Side-chain changes in a minibinder against S-adenosylmethionine decarboxylase

A helical tyrosine, with two histidines nearby, marked this site on the S-adenosylmethionine decarboxylase proenzyme from Pseudomonadota. All structures and binding outcomes here were computed, not measured.

Target sequence: MSHSPGSHGLLDLYGCPPELLRNEGYLKNALEHIARHIGATVLESRFHTFGGEGGVTGVLLLAESHLSIHTWPEHGFAAIDIFLCGRLRPEAAKETLQHALKAERSVWQTHPRGSEL

Starting binder, 72 residues: DREMEQLKALFYAYGDDPERLLIIMRSINQAQRDKLSKEEYDRHERMLDEADGHPEKLAELRKVFEEEFINN

The predicted pose of the binder on its target:
Amino acid sequence: MSHSPGSHGLLDLYGCPPELLRNEGYLKNALEHIARHIGATVLESRFHTFGGEGGVTGVLLLAESHLSIHTWPEHGFAAIDIFLCGRLRPEAAKETLQHALKAERSVWQTHPRGSEL
Amino acid sequence: DREMEQLKALFYAYGDDPERLLIIMRSINQAQRDKLSKEEYDRHERMLDEADGHPEKLAELRKVFEEEFINN
């Protein structure tokens, strides 16, 4: 009864416009918007912009676990982690994230967490 | 400032999609928070929330944001 398996989604986004991948404010608001869209509750967030034309790294702490992102504007690439527990479905975030970052294509993987409980 | 210049560019380049426009405009409001009263900031946030999923309200709000934040 105390078992609450989680689902860990790994989303790789390719062909994103570099200017979207450099803007910390845009990325923060994109992730927060999407977290609310899937029904998650955002508790805190923290983002860091690397200098020059470097990327952004960030994390959202959720009541339901977390989201994280790291971008490489020089490659047009973003790596996103979507870890949710309970009945939330990380698949709903995939399409919205791909759209918000204007990615040309994506690779999606999921991993159950706690399957041996 | 650099973030605001970037957000202005994103506004024109990627604001043709309602969802991206909403995200961009919310980012603009937050970037301007220190220049806004709490009441102005909160009012803009409520307008953004009300425009979410409502293309006609978003189009009206876009004109307000463009005049207030982009063209000055």

That tyrosine, target Y26, lay against binder L10 from helix 1 and I23 and I24 from helix 2. On one side, binder Y14 covered target P17, E19, L20 and K102. On the other, the binder's connecting loop and the start of helix 2 met target H33 and H99. Each trial was made on the working design, meaning the best so far, and compared with it. Mutations always refer to the binder.

1. Here E3R/L10V was predicted to lower binding sharply. Both positions were in helix 1, where E3 had only grazed target N23 but L10 had rested against target E19, L20, N23 and Y26. The variant could not be placed reliably. Valine is shorter than leucine and less suited to helices, making it the likelier cause, though the two mutations were not separated.

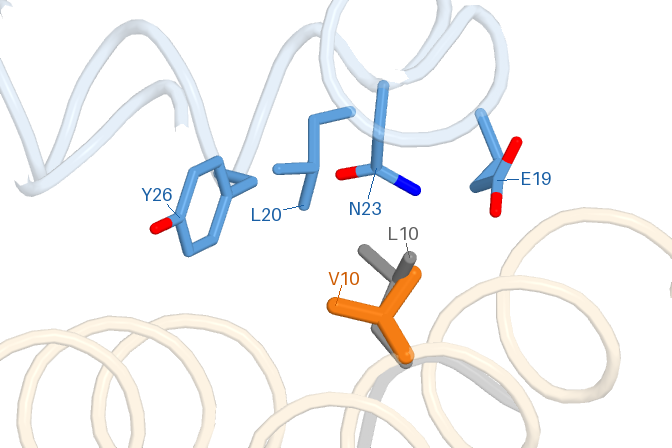
L10V overlaid on the earlier pose, with the old side chain gray, the new one orange, and target E19, L20, N23 and Y26 blue. Only one of the repeated predictions is pictured each time, with dashes for its possible hydrogen bonds; the text counts only contacts that most of the models share.

2. L7Q/Y14N/S27H on the target: a probable large impairment, as modelled. Q7 lost a faint contact with target N23. N14 gave up tyrosine's broad packing and its hydrogen bond to target E19, only brushing K102. In helix 2, H27 leaned on target G25 and Y26, replacing serine's hydrogen bonds to the G25 backbone and N29. Binder L10 also lost most of its packing, suggesting that helix 1 had loosened.

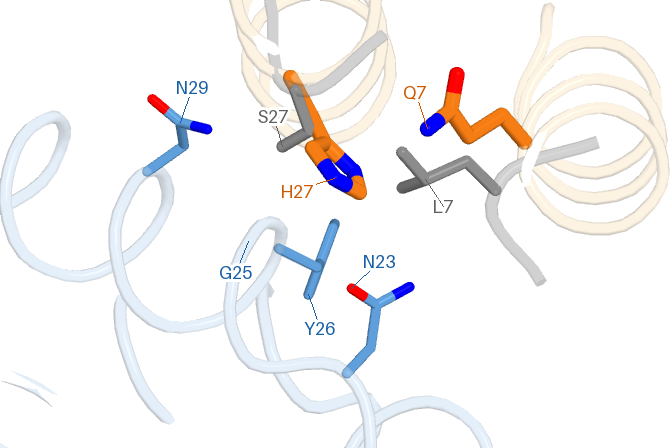
S27H and L7Q with target N23, G25, Y26 and N29.

3. Per the model, L10Y/S27Q probably lowered affinity a great deal. No dependable pose emerged to show what replaced leucine's packing around target Y26 or serine's hydrogen bonds to target G25 and N29. Both new side chains were larger, so crowding was one possible explanation.

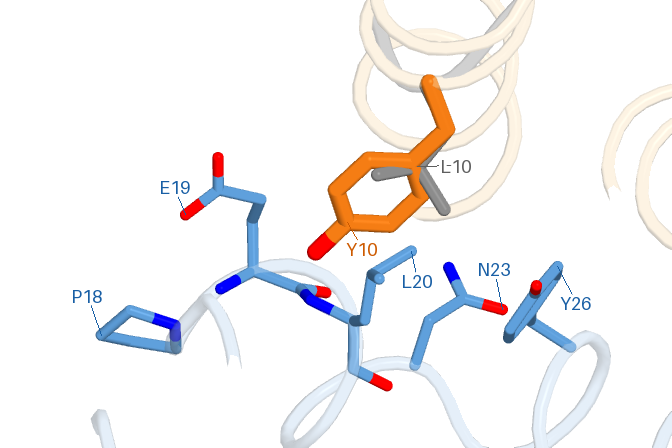
L10Y overlaid on the earlier pose, with target P18, E19, L20, N23 and Y26.

4. The predicted affinity of the R2F/D17L/D52T variant, set against the working design, came out far behind. R2 had made no lasting contact, and loop residue D52 had just reached target H33. D17, in the loop after helix 1, had both touched and hydrogen-bonded to target H99. A leucine side chain cannot make that bond, which may have mattered, but the variant's placement was too uncertain to tell.

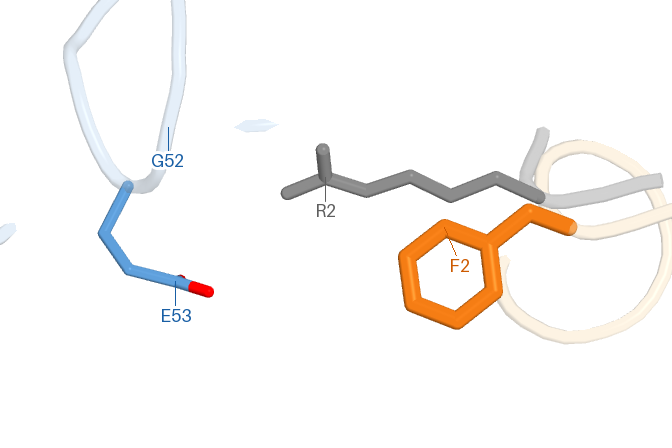
R2F overlaid on the earlier pose, with target G52 and E53.

5. Here Y14R/D17Q/I23F cut predicted binding steeply, leaving no trustworthy pose. It altered the tyrosine over target P17 and L20, the aspartate bonded to target H99, and the helix 2 isoleucine nestled among target Y26, N29, A30 and H33. Phenylalanine may have been too bulky for that niche, but any of the three could have been responsible.

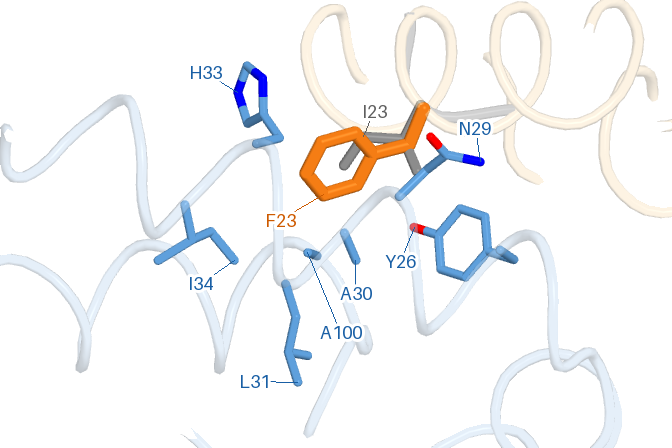
I23F overlaid on the earlier pose, with target residues including Y26, N29, A30 and H33.

6. D17A/I24R/D52L on the target: a probable severe impairment in computed binding. Alanine removed the group that had bonded to target H99, and arginine put a long, charged chain where I24 had made nonpolar contact with target Y26. Either seemed more consequential than changing the peripheral D52, although no reliable complex was available to check.

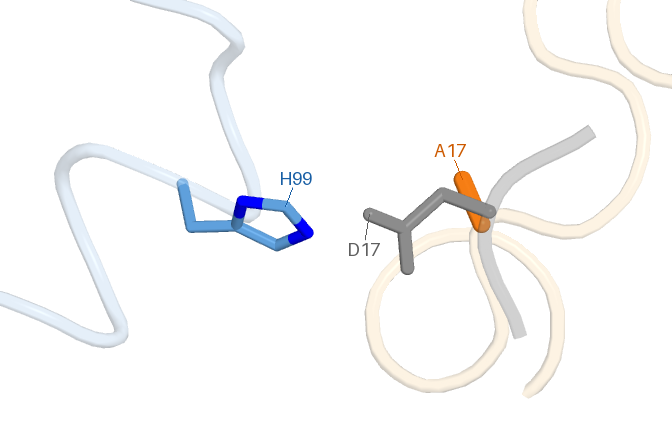
D17A overlaid on the earlier pose, beside target H99.

7. Per the model, R2P/Q6R/E19D probably weakened affinity greatly. Binder Q6 had hydrogen-bonded to target N23, while binder E19, early in helix 2, had bonded to target H33 and lain against both histidines. Aspartate has less reach, and proline could have disturbed helix 1 even from a position without steady contact. With no settled pose, the cause stayed open.

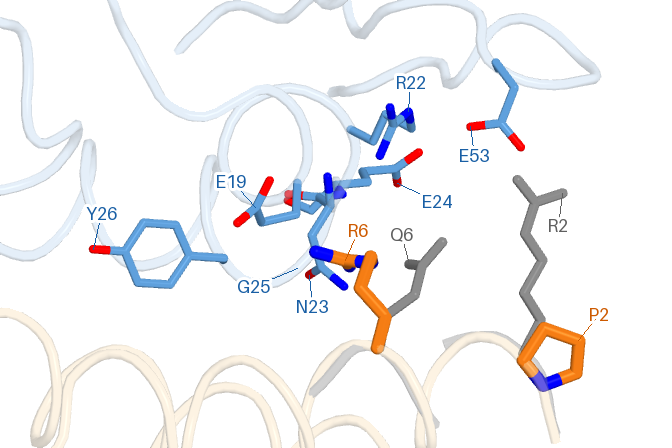
Q6R and R2P overlaid on the earlier pose, with target residues including E19, R22, N23 and Y26.

8. The modelled affinity of the Y14N/R26H/S27H variant came out behind that of the working design. N14 held no steady contact, H26 only skimmed target N29 and R36 where arginine had packed against N29, and H27 traded hydrogen bonds for packing against target G25 and N29. Binder Q6 and L10 lost contacts too. New links from binder R20 to target H99, and a salt bridge from binder D49 to target R36, apparently did not compensate.

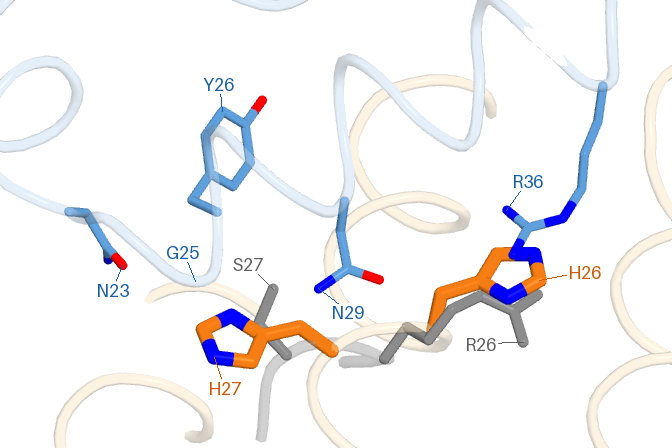
S27H and R26H with target N23, G25, Y26, N29 and R36.

9. Here Y14N/E19S/R20I raised predicted binding and became the working design. N14 hydrogen-bonded to target K102, and S19 kept the bond to target H33 while letting go of H99. I20 lay against target H99 and A100, losing arginine's bond to the H99 backbone but also removing a positive charge beside target K102. Helix 1 contacts shifted from binder L10 toward E3 and Q6. Relief of charge repulsion may have helped in this setting, but no mutation was tested alone.

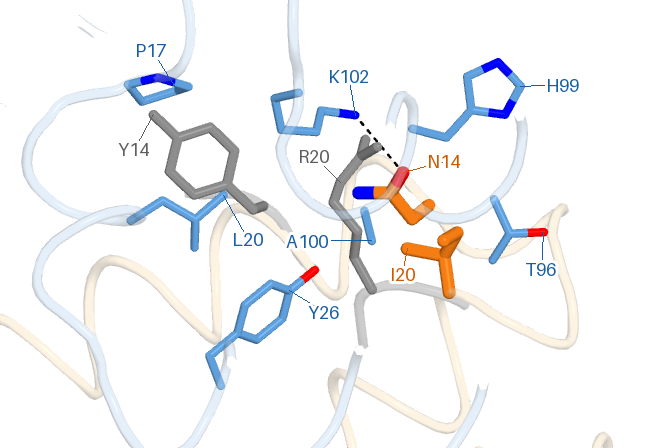
R20I and Y14N with target residues including H99, A100 and K102.

10. Q6A/I23L/D52T on the target: a probable large impairment, with no convincing pose predicted. Alanine could not reproduce Q6's hydrogen bond to target N23 and offered less surface to target E19 and L20. Leucine kept position 23 hydrophobic but moved its branch point, perhaps spoiling the fit between target Y26 and H33. D52 had been marginal to the interface.

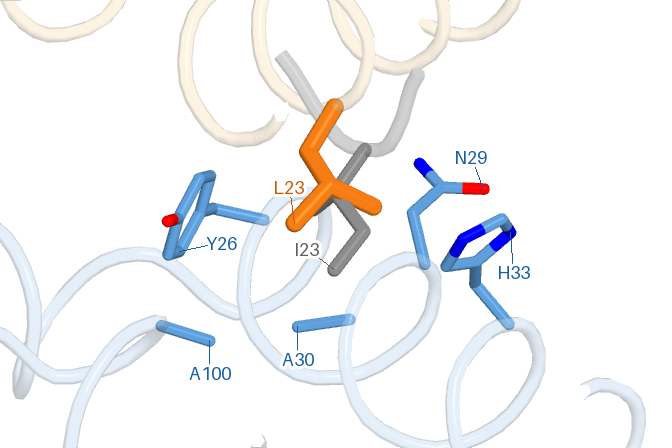
I23L with target Y26, N29, A30, H33 and A100.

11. Per the model, N14Y/D16G/I20P probably reduced affinity by a wide margin. Y14 regained its original contacts, binder L10 recovered some packing, and binder D17 formed a salt bridge with target K102. P20 touched target K102 instead of H99 and A100, and position 16 stayed off the target. These contacts did not explain the drop. Proline early in helix 2, or a flexible glycine in the preceding loop, may have unsettled the backbone.

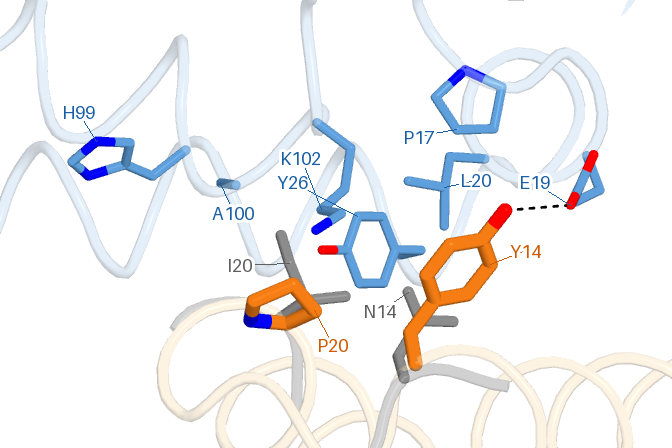
I20P and N14Y, with the old binder overlaid on the new pose, near target P17, E19, L20, H99, A100 and K102.

12. The computed affinity of the N14Y/S19D variant, set against the working design, came out ahead, and both mutations were kept. Tyrosine exchanged asparagine's bond to target K102 for packing across target P17, E19, L20 and K102, plus a hydrogen bond to that glutamate. Binder L10 re-engaged as E3 and Q6 lost contacts. D19 dropped the bond to target H33 and scarcely reached H99, so the aromatic ring was the more plausible, though unproven, source of the gain.

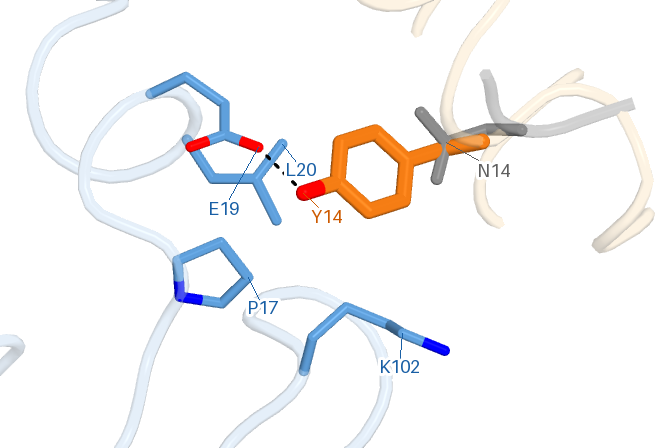
N14Y, with the old binder overlaid on the new pose, among target P17, E19, L20 and K102.

13. Here L10N/D17H lowered expected binding heavily. N10 merely brushed target L20 and K102, where leucine had covered the patch from target E19 to Y26. H17 touched target H99 without aspartate's hydrogen bond. Binder Y14 also left target P17, E19 and L20 for H99, suggesting that helix 1 had slipped from its seat.

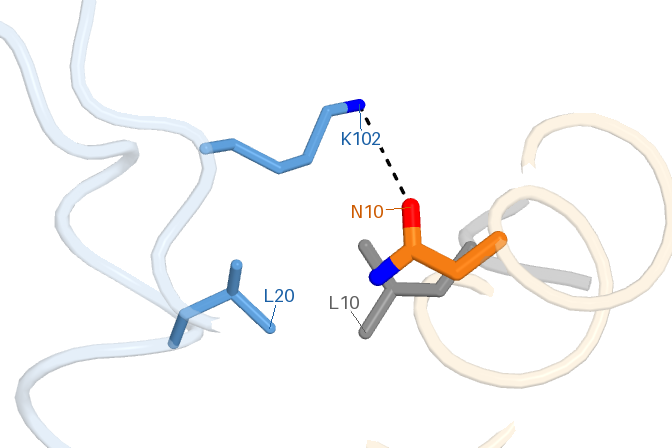
L10N, with the old binder overlaid on the new pose, beside target L20 and K102.

14. D19L/I20R/L22F on the target: a probable improvement in predicted binding, and all three helix 2 mutations were carried forward. L19 settled against target T96, H99 and A100, where aspartate had hardly touched H99. Position 20, which by then lay against target Y26 and K102, regained its bond to the H99 backbone as arginine and packed against A100 and K102. F22 turned a glancing contact with target H33 into packing, while binder I23 lost touch with that histidine. Better nonpolar coverage around the histidines plausibly explained the combined gain.

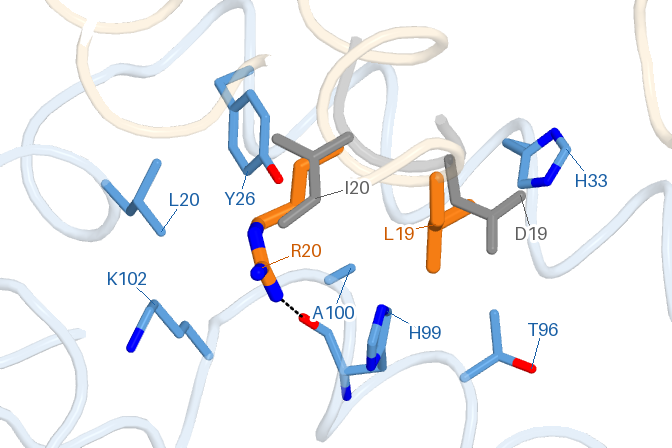
I20R and D19L with target residues including H33, T96, H99, A100 and K102.

15. Per the model, L10K/D52H probably cost a great deal of affinity, and the variant found no reliable pose. D52 had made only a passing contact with target H33. Lysine, however, brought a charge to the position that had covered target L20 and Y26, and the cost of burying it may have outweighed any attraction to target E19.

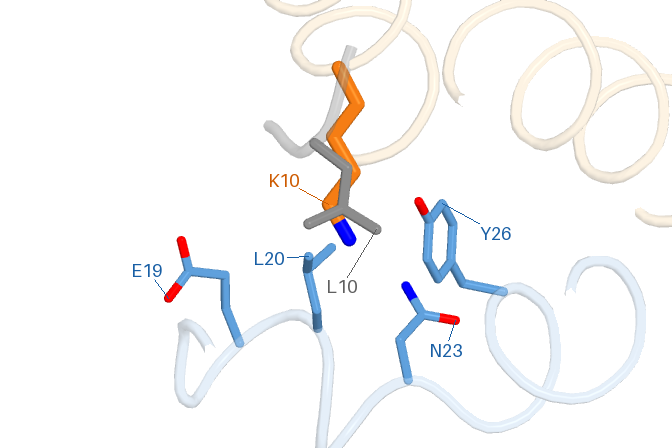
L10K with target E19, L20, N23 and Y26.

16. The predicted affinity of the L19D/R20P variant came out far behind that of the working design. D19 hydrogen-bonded to target H99 but lacked leucine's contacts with T96 and A100. P20 still touched target A100 and K102, without the bond to the H99 backbone. Binder D17 abandoned target H99 for a salt bridge with K102. Lost nonpolar packing and strain from proline could both have contributed.

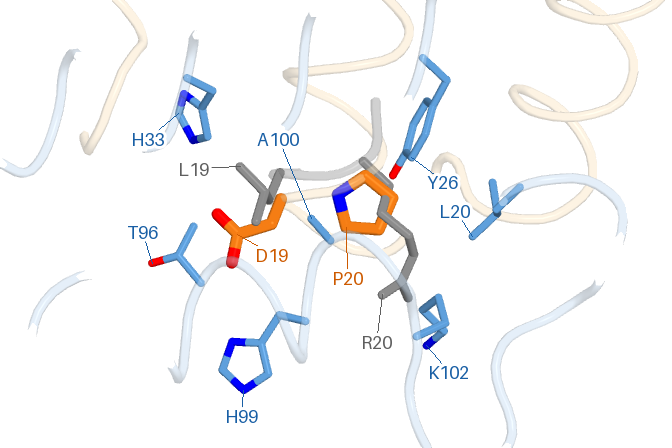
R20P and L19D with target residues including T96, H99, A100 and K102.

The best design overall came from trial 14: DREMEQLKALFYAYGDDPLRLFIIMRSINQAQRDKLSKEEYDRHERMLDEADGHPEKLAELRKVFEEEFINN

It differed from the start only by E19L/L22F, yet its predicted binding was far better, and its interface was modelled with confidence.

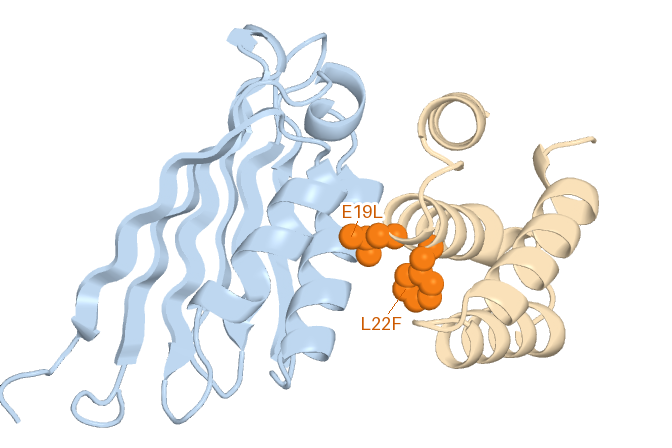
The final complex, with the target pale blue, the binder pale orange and the E19L/L22F side chains as orange spheres.

For this target, the predictions favored an aliphatic core of binder L10, I23 and I24 around target Y26, flanked by Y14, whose ring covered target P17 and L20 while it bonded to target E19. Around the histidines, they favored leucine at binder position 19, arginine at 20 and phenylalanine at 22, taken as a set. Polar side chains completed the interface: binder D17 bonded to target H99, S27 and Q30 bonded to target N29, and R26 rested against that same asparagine.

The predictions went against every variant that replaced binder L10, D17, I23 or S27, or put proline at 20, although these changes always came with others. Positions 14, 19 and 20 depended more on context, since Y14N and aspartate at 19 each appeared in both gains and losses. A new salt bridge was no guarantee of improvement, and the favored design preserved the core while extending nonpolar contact toward target H33 and H99.